The target is a barstar family protein from an uncultured Friedmanniella species.

Target sequence: MAGEEPGADGLTWLEPDQLGEALALWRAEHPEGTVLELRGERAADRSAFFDEAATAWSLPSWFGRNWDALYDALNDLSWLDRPACLLVVHRADRLLRDSPEQREVLLRVLADASRRWADNPGPGTFTTLLVTDGDTAGG

Starting nanobody, numbered sequentially along the chain: DVQLQASGGGSVQAGGSLRLSCVASQNVSSFRSVGWYRQVPGSQRERVALIMKGKTDYAGSVEGRFTISRDNAKNSIYLQMNNLKPEDSAVYYCRAASRNFYWGQGTQVTVSS

Predicted structure:
């Protein structure tokens, strides 16, 4: 259990009782990092997702509210005050549940952003923890 | 190694104006974003103004009163602050971001009633 590895989809899925340890390990590695949160139950469709993300992550007011704009933002992160970022998605089983095709796009965006930061050495990072108490892979 | 030097803070009466300046040791156009943040002791640093992707963004509390700009020829970032209010009192920091994030030292702004 040392070090969490992404699953087949390039993402890290957790049961709720695993979150505390994962957070502690990440914070130890990034003592001045930023933790962003998203409540999956408040993001059941595309519009609700962008509303929740814009507020919870303090996105700029001109943010385009589409997946390309999100991908660009997550590969930039420069609207945040710190370059190391952990995104925790609570109730990820509910994330975009009313929009399954949009859910797959979002999950790909998150995985791709994480991989690009991991492939580029420097102080910046982007990691996602998806928390659910059921099916963790394939949604 | 990037250095940012902020200046222009001071004391002013409510309704007054101040202009903050931040001089960078390298070309400011090379950063993905530049901005101004402020912090009151005991609180988290708050983003006040941002230039990113050629677009500006402002905190709601300062929109219409503050203007961020940059002058690439002078490697400088500015914050024009008009109609200042006591709640604008804080230490203001300029920031430039690329792969790394660089912060200037703070400059104190104090607005009295």
């Amino acid at each position: 259990m040392a070090g969490e590895e992404p699953g087949a989809d390039g993402l890290t899925w957790l049961e709720p009782d695993q979150l505390g340890e994962a957070l502690a390990l990440w914070r130890a590695e990034h003592p001045e990092g930023t933790v962003l949160e998203l409540r999956g139950e408040r993001a059941a469709d595309r519009s609700a997702f962008f509303d929740e993300a814009a507020t919870a992550w303090s996105l700029p007011s001109w943010f385009g509210r589409n997946w390309d704009a999100l991908y660009d933002a997550l590969n930039d992160l420069s609207w945040l005050d710190r370059p190391a970022c952990l995104l925790v998605v609570h109730r990820a089983d509910r994330l975009l549940r009313d929009s399954p095709e949009q859910r797959e796009v979002l999950l790909r965006v998150l995985a791709d952003a994480s991989r690009r930061w991991a492939d580029n050495p420097g102080p910046g990072t982007f990691t996602t923890l998806l928390v659910t108490d059921g099916d963790t892979a394939g949604g | 190694d990037v250095q940012l030097q902020a200046s222009g803070g001071g004391s002013v009466q409510a309704g007054g104006s101040l202009r903050l300046s931040c001089v960078a040791s390298q070309n400011v156009s090379s950063f993905r974003s530049v901005g101004w943040y402020r912090q009151v002791p005991g609180s988290q640093r708050e983003r006040v103004a941002l230039i990113m992707k050629g677009k500006t963004d402002y905190a709601g509390s300062v929109e219409g009163r503050f203007t961020i700009s940059r002058d690439n020829a002078k490697n400088s970032i500015y914050l024009q602050m008009n109609n200042l209010k006591p709640e604008d009192s804080a230490v203001y920091y300029c920031r430039a971001a690329s792969r790394n994030f660089y912060w200037g030292q703070g400059t104190q702004v104090t607005v009295s009633s």

Nothing here was measured; every structure and outcome is a prediction.

The first design, S33A+K55R, was a poorer predicted binder than the starting nanobody. In CDR1, Ser33 had hydrogen-bonded to the target's Ser78, while Lys55 in CDR2 lay against the target's Trp62. The variant could not be placed reliably, perhaps because alanine lacks serine's hydroxyl, and the starting nanobody remained the working design.

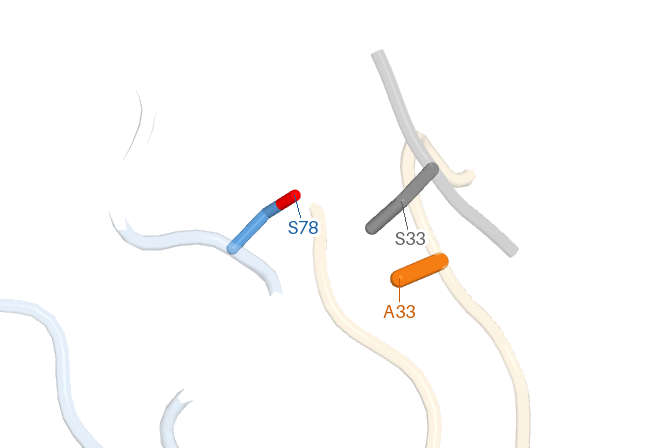
S33A beside the target's Ser78, with the old side chain gray, the new one orange and target residues blue. Throughout, dashed lines are the polar contacts of just the one model drawn; the text follows the consensus of the predictions, so the two can differ.

R32T+M52Y+T56P+N100D brought a large predicted gain and became the working design. In CDR1, Arg32 had bonded to the backbone of the target's Asp76, whereas the shorter Thr32 reached its side chain. In CDR2, Tyr52 kept methionine's contacts with the target's Trp62 and Trp79, trading Asp76 for Pro60 and Ser78. A broad ring plausibly suits this patch of tryptophans and proline. Pro56 lost threonine's backbone bond to Trp62, and Asp100 in CDR3 only grazed the target's Pro123. No single substitution can be credited.

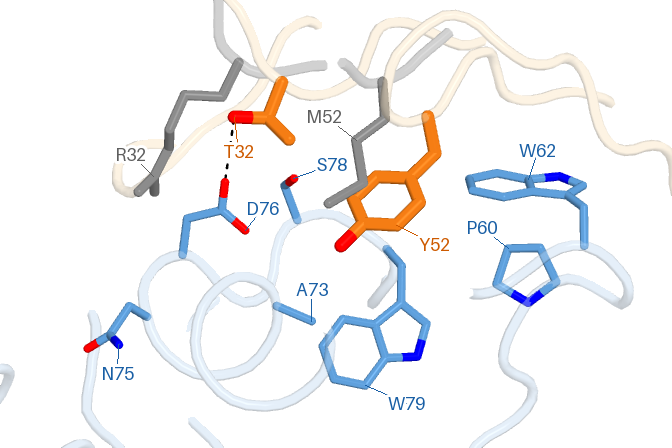
M52Y and R32T near the target's Pro60, Trp62, Asp76, Ser78 and Trp79.

With T32R+K55R+D100N+F101V, the modelled interface deteriorated sharply. No dependable complex emerged. Phe101 in CDR3 had covered the target's Ser78, Asp81, Arg82 and Pro83, a stretch valine may be too small to span. Undoing two of the preceding substitutions could also have contributed.

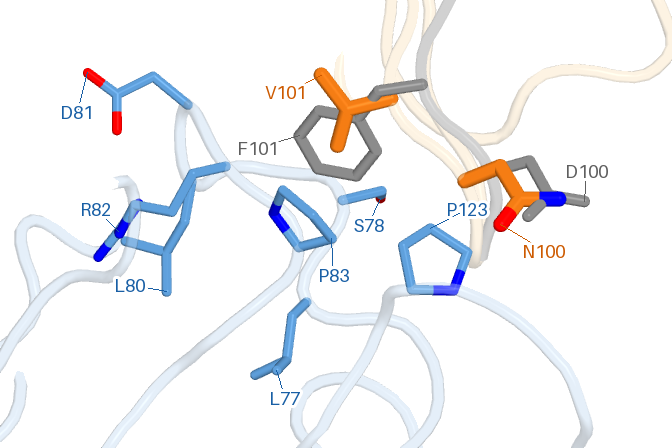
F101V and D100N with the target's Ser78, Asp81, Arg82, Pro83 and Pro123.

T32R+K55R+S98G+F101Y was a much poorer predicted binder. Yet Arg32 formed salt bridges with the target's Asp72 and Asp76, and Tyr101 added hydrogen bonds to the target backbone at Leu77 and Leu80. Positions 55 and 98 kept their contacts, while the binder's Tyr52 left the target's Pro60. These changes do not readily explain the result: extra polar bonds need not make a better design.

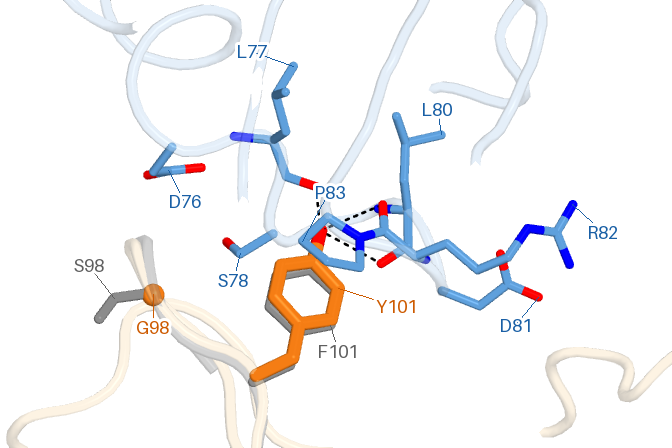
F101Y and S98G with the target's Asp76, Leu77, Ser78 and Leu80.

A large predicted loss followed T32E+L50Y+R95F+S98P. The binder's Arg95 had bonded to the target backbone at Ser78 and Leu80, which a phenylalanine side chain cannot do. Glutamate at position 32 would also bring a negative charge near the target's Asp76. With no trustworthy placement, both explanations remain inferences.

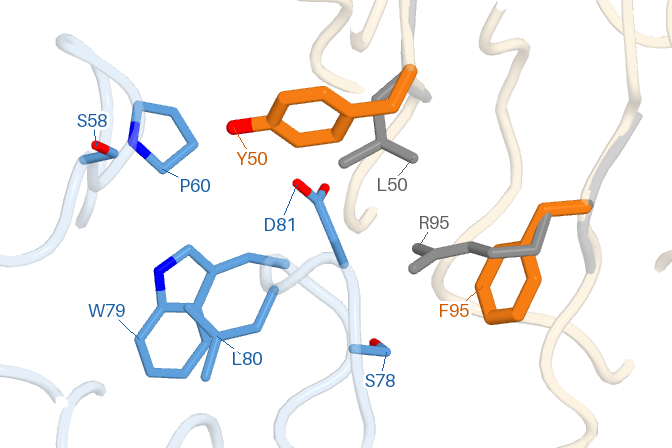
R95F and L50Y, overlaid on the earlier pose, near the target's Ser78, Trp79 and Leu80.

The modelled interface also deteriorated greatly with T32L+Y52G. Leucine cannot reproduce threonine's hydrogen bond to the target's Asp76, and glycine removes the entire ring that lay against Trp62 and Trp79. Either could explain why the binder's position became uncertain.

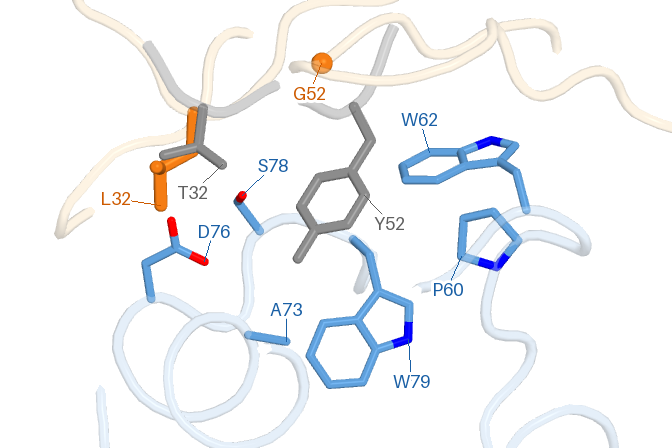
T32L and Y52G, overlaid on the earlier pose, near the target's Trp62, Asp76 and Trp79.

Y52A+F101I gave a much poorer predicted binder. Threonine remained at position 32 this time, but no convincing complex formed. Both substitutions removed aromatic rings from the interface, suggesting that hydrophobic character alone could not replace their size and shape.

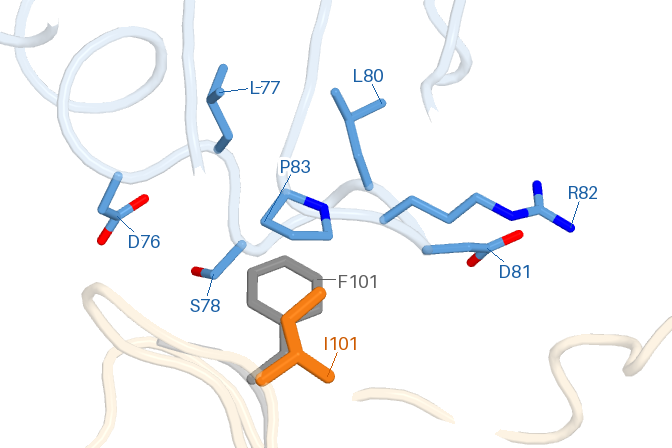
F101I, overlaid on the earlier pose, beside the target's Ser78, Asp81 and Pro83.

For S33P+R95Y, the result was a steep predicted loss. Both original residues had hydrogen-bonded to the target's Ser78 backbone, and the variant found no reliable fit. Proline has no backbone NH and may distort CDR1, while tyrosine lacks arginine's flexible reach and multiple donors.

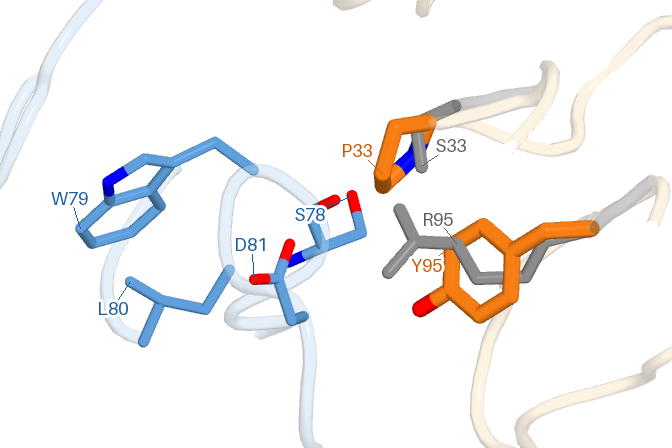
R95Y and S33P, overlaid on the earlier pose, near the target's Ser78 and Leu80.

T32K+S33N+K53R+F101H made the modelled interface deteriorate severely. The replaced residues had touched the target's Asp76, Ser78, Trp62 and Pro83, among others. Larger side chains at positions 32 and 33 might crowd the target, but the complex was too uncertain to tell.

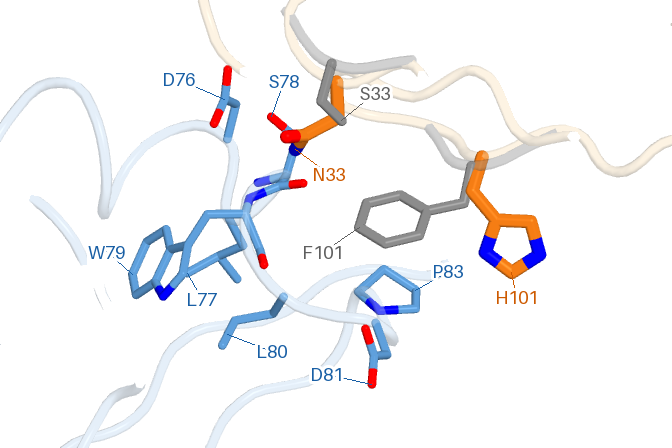
F101H and S33N, overlaid on the earlier pose, near the target's Ser78, Asp81 and Pro83.

T32L+Y52H+P56V was a far poorer predicted binder. Its placement was doubtful. Since Pro56 had made no lasting target contact, likelier causes were the loss of threonine's bond to Asp76 and histidine's smaller ring beside the target's tryptophans.

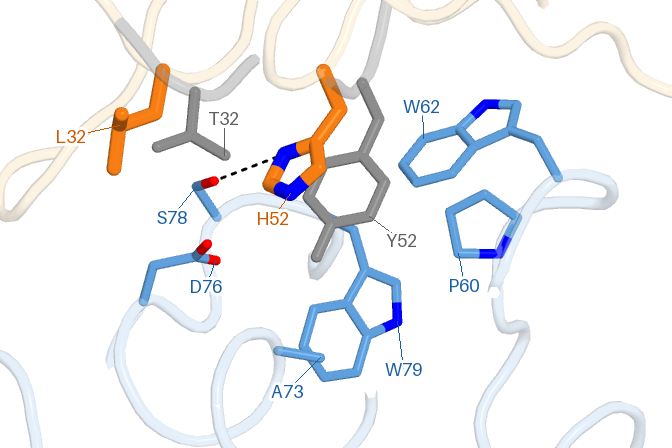
Y52H and T32L with the target's Pro60, Trp62, Asp76 and Trp79.

Y52V+F101W produced a large predicted loss. Valine probably could not cover the surface from the target's Pro60 to Trp79 as tyrosine had. A bigger ring at position 101 did not compensate and may itself have fitted badly, as no credible complex was obtained.

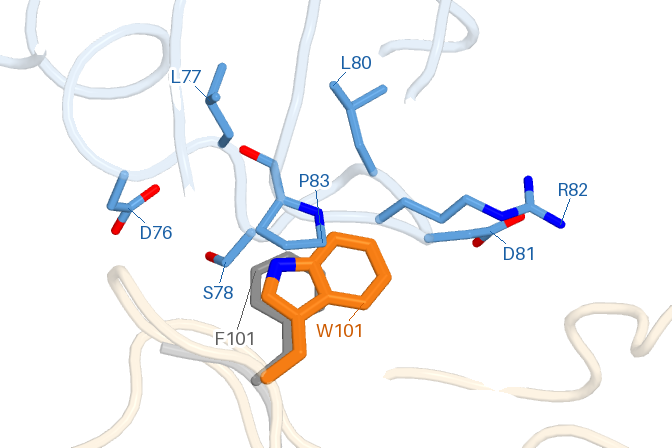
F101W, overlaid on the earlier pose, beside the target's Ser78, Asp81 and Pro83.

S33A+K55R, now applied to the working design containing Thr32 and Tyr52, was a better predicted binder and was carried forward. Ala33 still rested on the target's Ser78, without a hydrogen bond, and Arg55 took lysine's place against Trp62. Nearby, the binder's Pro56 gained a backbone bond to Trp62 and Asp57 met the target's Pro60, although some contacts with Ser78 and Asp81 disappeared. The same pair had been a predicted loss in the starting nanobody, so its effect depended on the surrounding sequence.

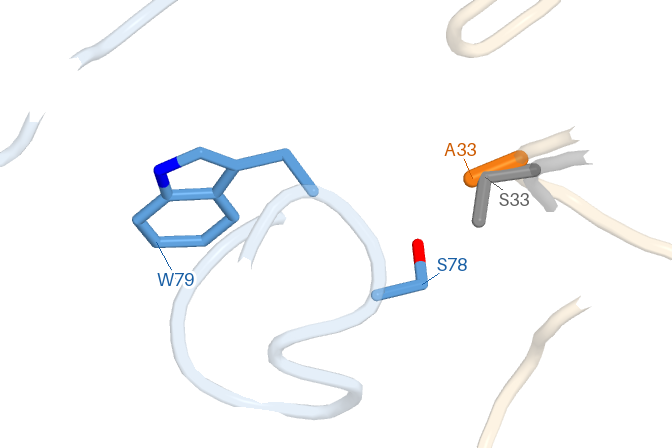
S33A beside the target's Ser78 and Trp79.

With S30D+R95N+F101R, the modelled interface improved, giving a new working design. Asn95 gave up arginine's bonds to the target backbone at Ser78 and Leu80. However, Arg101 bonded to the backbone at Leu77 and Leu80 and lay along Asp81, Arg82 and Pro83, where phenylalanine had by then touched only Pro83. Arginine's job of donating to backbone carbonyls thus appeared to move from position 95 to 101. Position 30 had no stable contact before or after. The framework's Arg45 gained a salt bridge to the target's Asp81, though it also approached the like-charged Arg82.

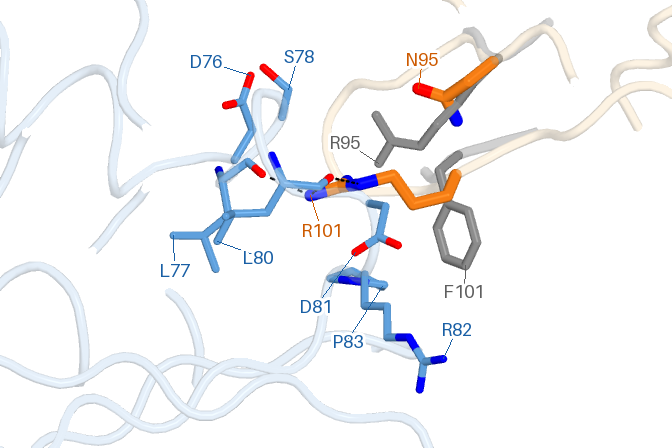
F101R and R95N with the target's Leu77, Ser78, Leu80, Asp81 and Pro83.

L50G+Y52Q led to a heavy predicted loss. In CDR2, Leu50 had rested on the target's Trp79, and Tyr52 on Pro60, Trp62, Phe63 and Trp79. Stripping away so much nonpolar surface may explain why no well-defined complex remained.

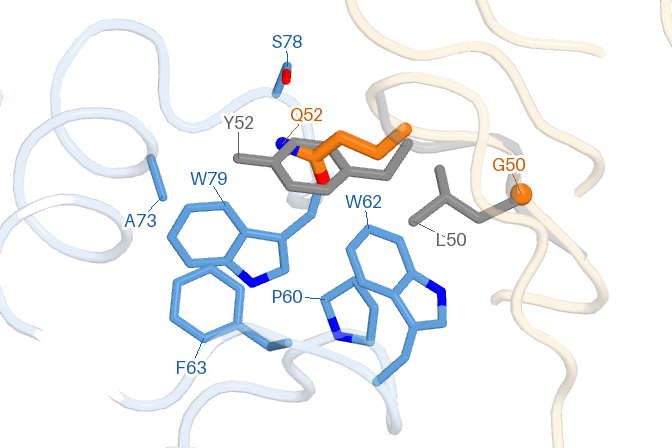
Y52Q and L50G, overlaid on the earlier pose, near the target's Pro60, Trp62, Phe63 and Trp79.

K53L+D57T was a much poorer predicted binder. Leu53 touched the target's Trp62 but forfeited lysine's salt bridge to Asp72. Thr57 kept neither aspartate's hydrogen bonds to the target's Ser61 nor its contact with Pro60, and the binder's Leu50 came away from Trp79. One new hydrophobic contact apparently could not replace these polar anchors.

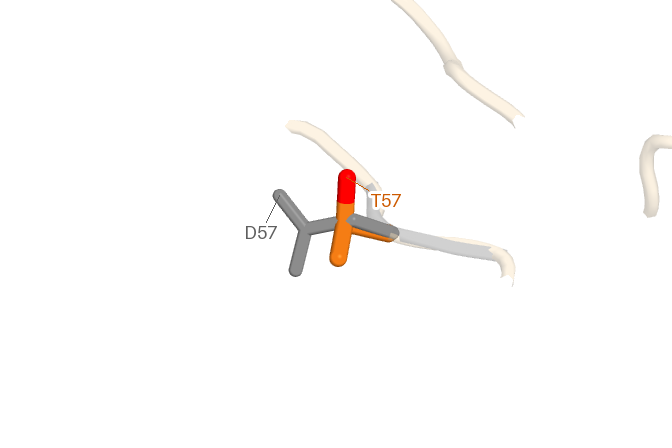
D57T, with the previous binder overlaid on the new pose.

The best design overall carried S30D+R32T+S33A+M52Y+K55R+T56P+R95N+N100D+F101R. It was a far better predicted binder than the start, with a confidently modelled interface.

Final sequence: DVQLQASGGGSVQAGGSLRLSCVASQNVSDFTAVGWYRQVPGSQRERVALIYKGRPDYAGSVEGRFTISRDNAKNSIYLQMNNLKPEDSAVYYCNAASRDRYWGQGTQVTVSS

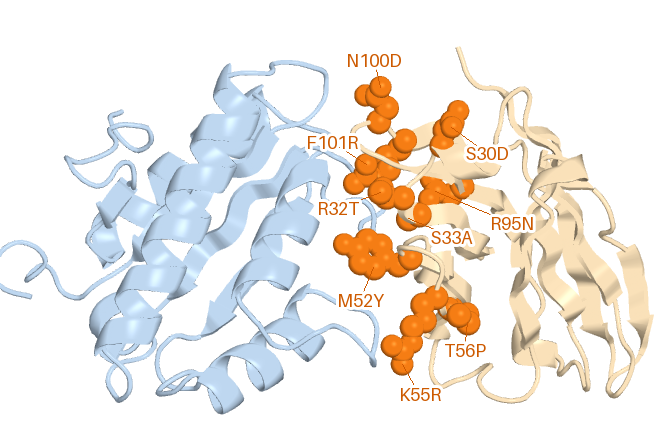
The final complex, with the target pale blue, the binder pale orange and substituted side chains as orange spheres.

Since substitutions were always combined, individual preferences are inferred. The predictions favor a broad aromatic side chain at binder position 52, supported by Leu50 and Arg55, over the patch formed by the target's Pro60, Trp62, Phe63 and Trp79. Beside the target's Asp76 and Ser78, they favor small residues: threonine for hydrogen bonding at 32, and alanine or serine at 33 depending on context. They also favor an arginine reaching the target backbone around Leu80, best placed at 101 with asparagine at 95. The binder's Lys53, Asp57 and Arg45 supply polar partners for the target's Asp72, Ser61 and Asp81, respectively.

The predictions argue against shrinking Tyr52, putting long or hydrophobic side chains at 32, exchanging Arg95 for an aromatic ring, and giving up Lys53 and Asp57 together.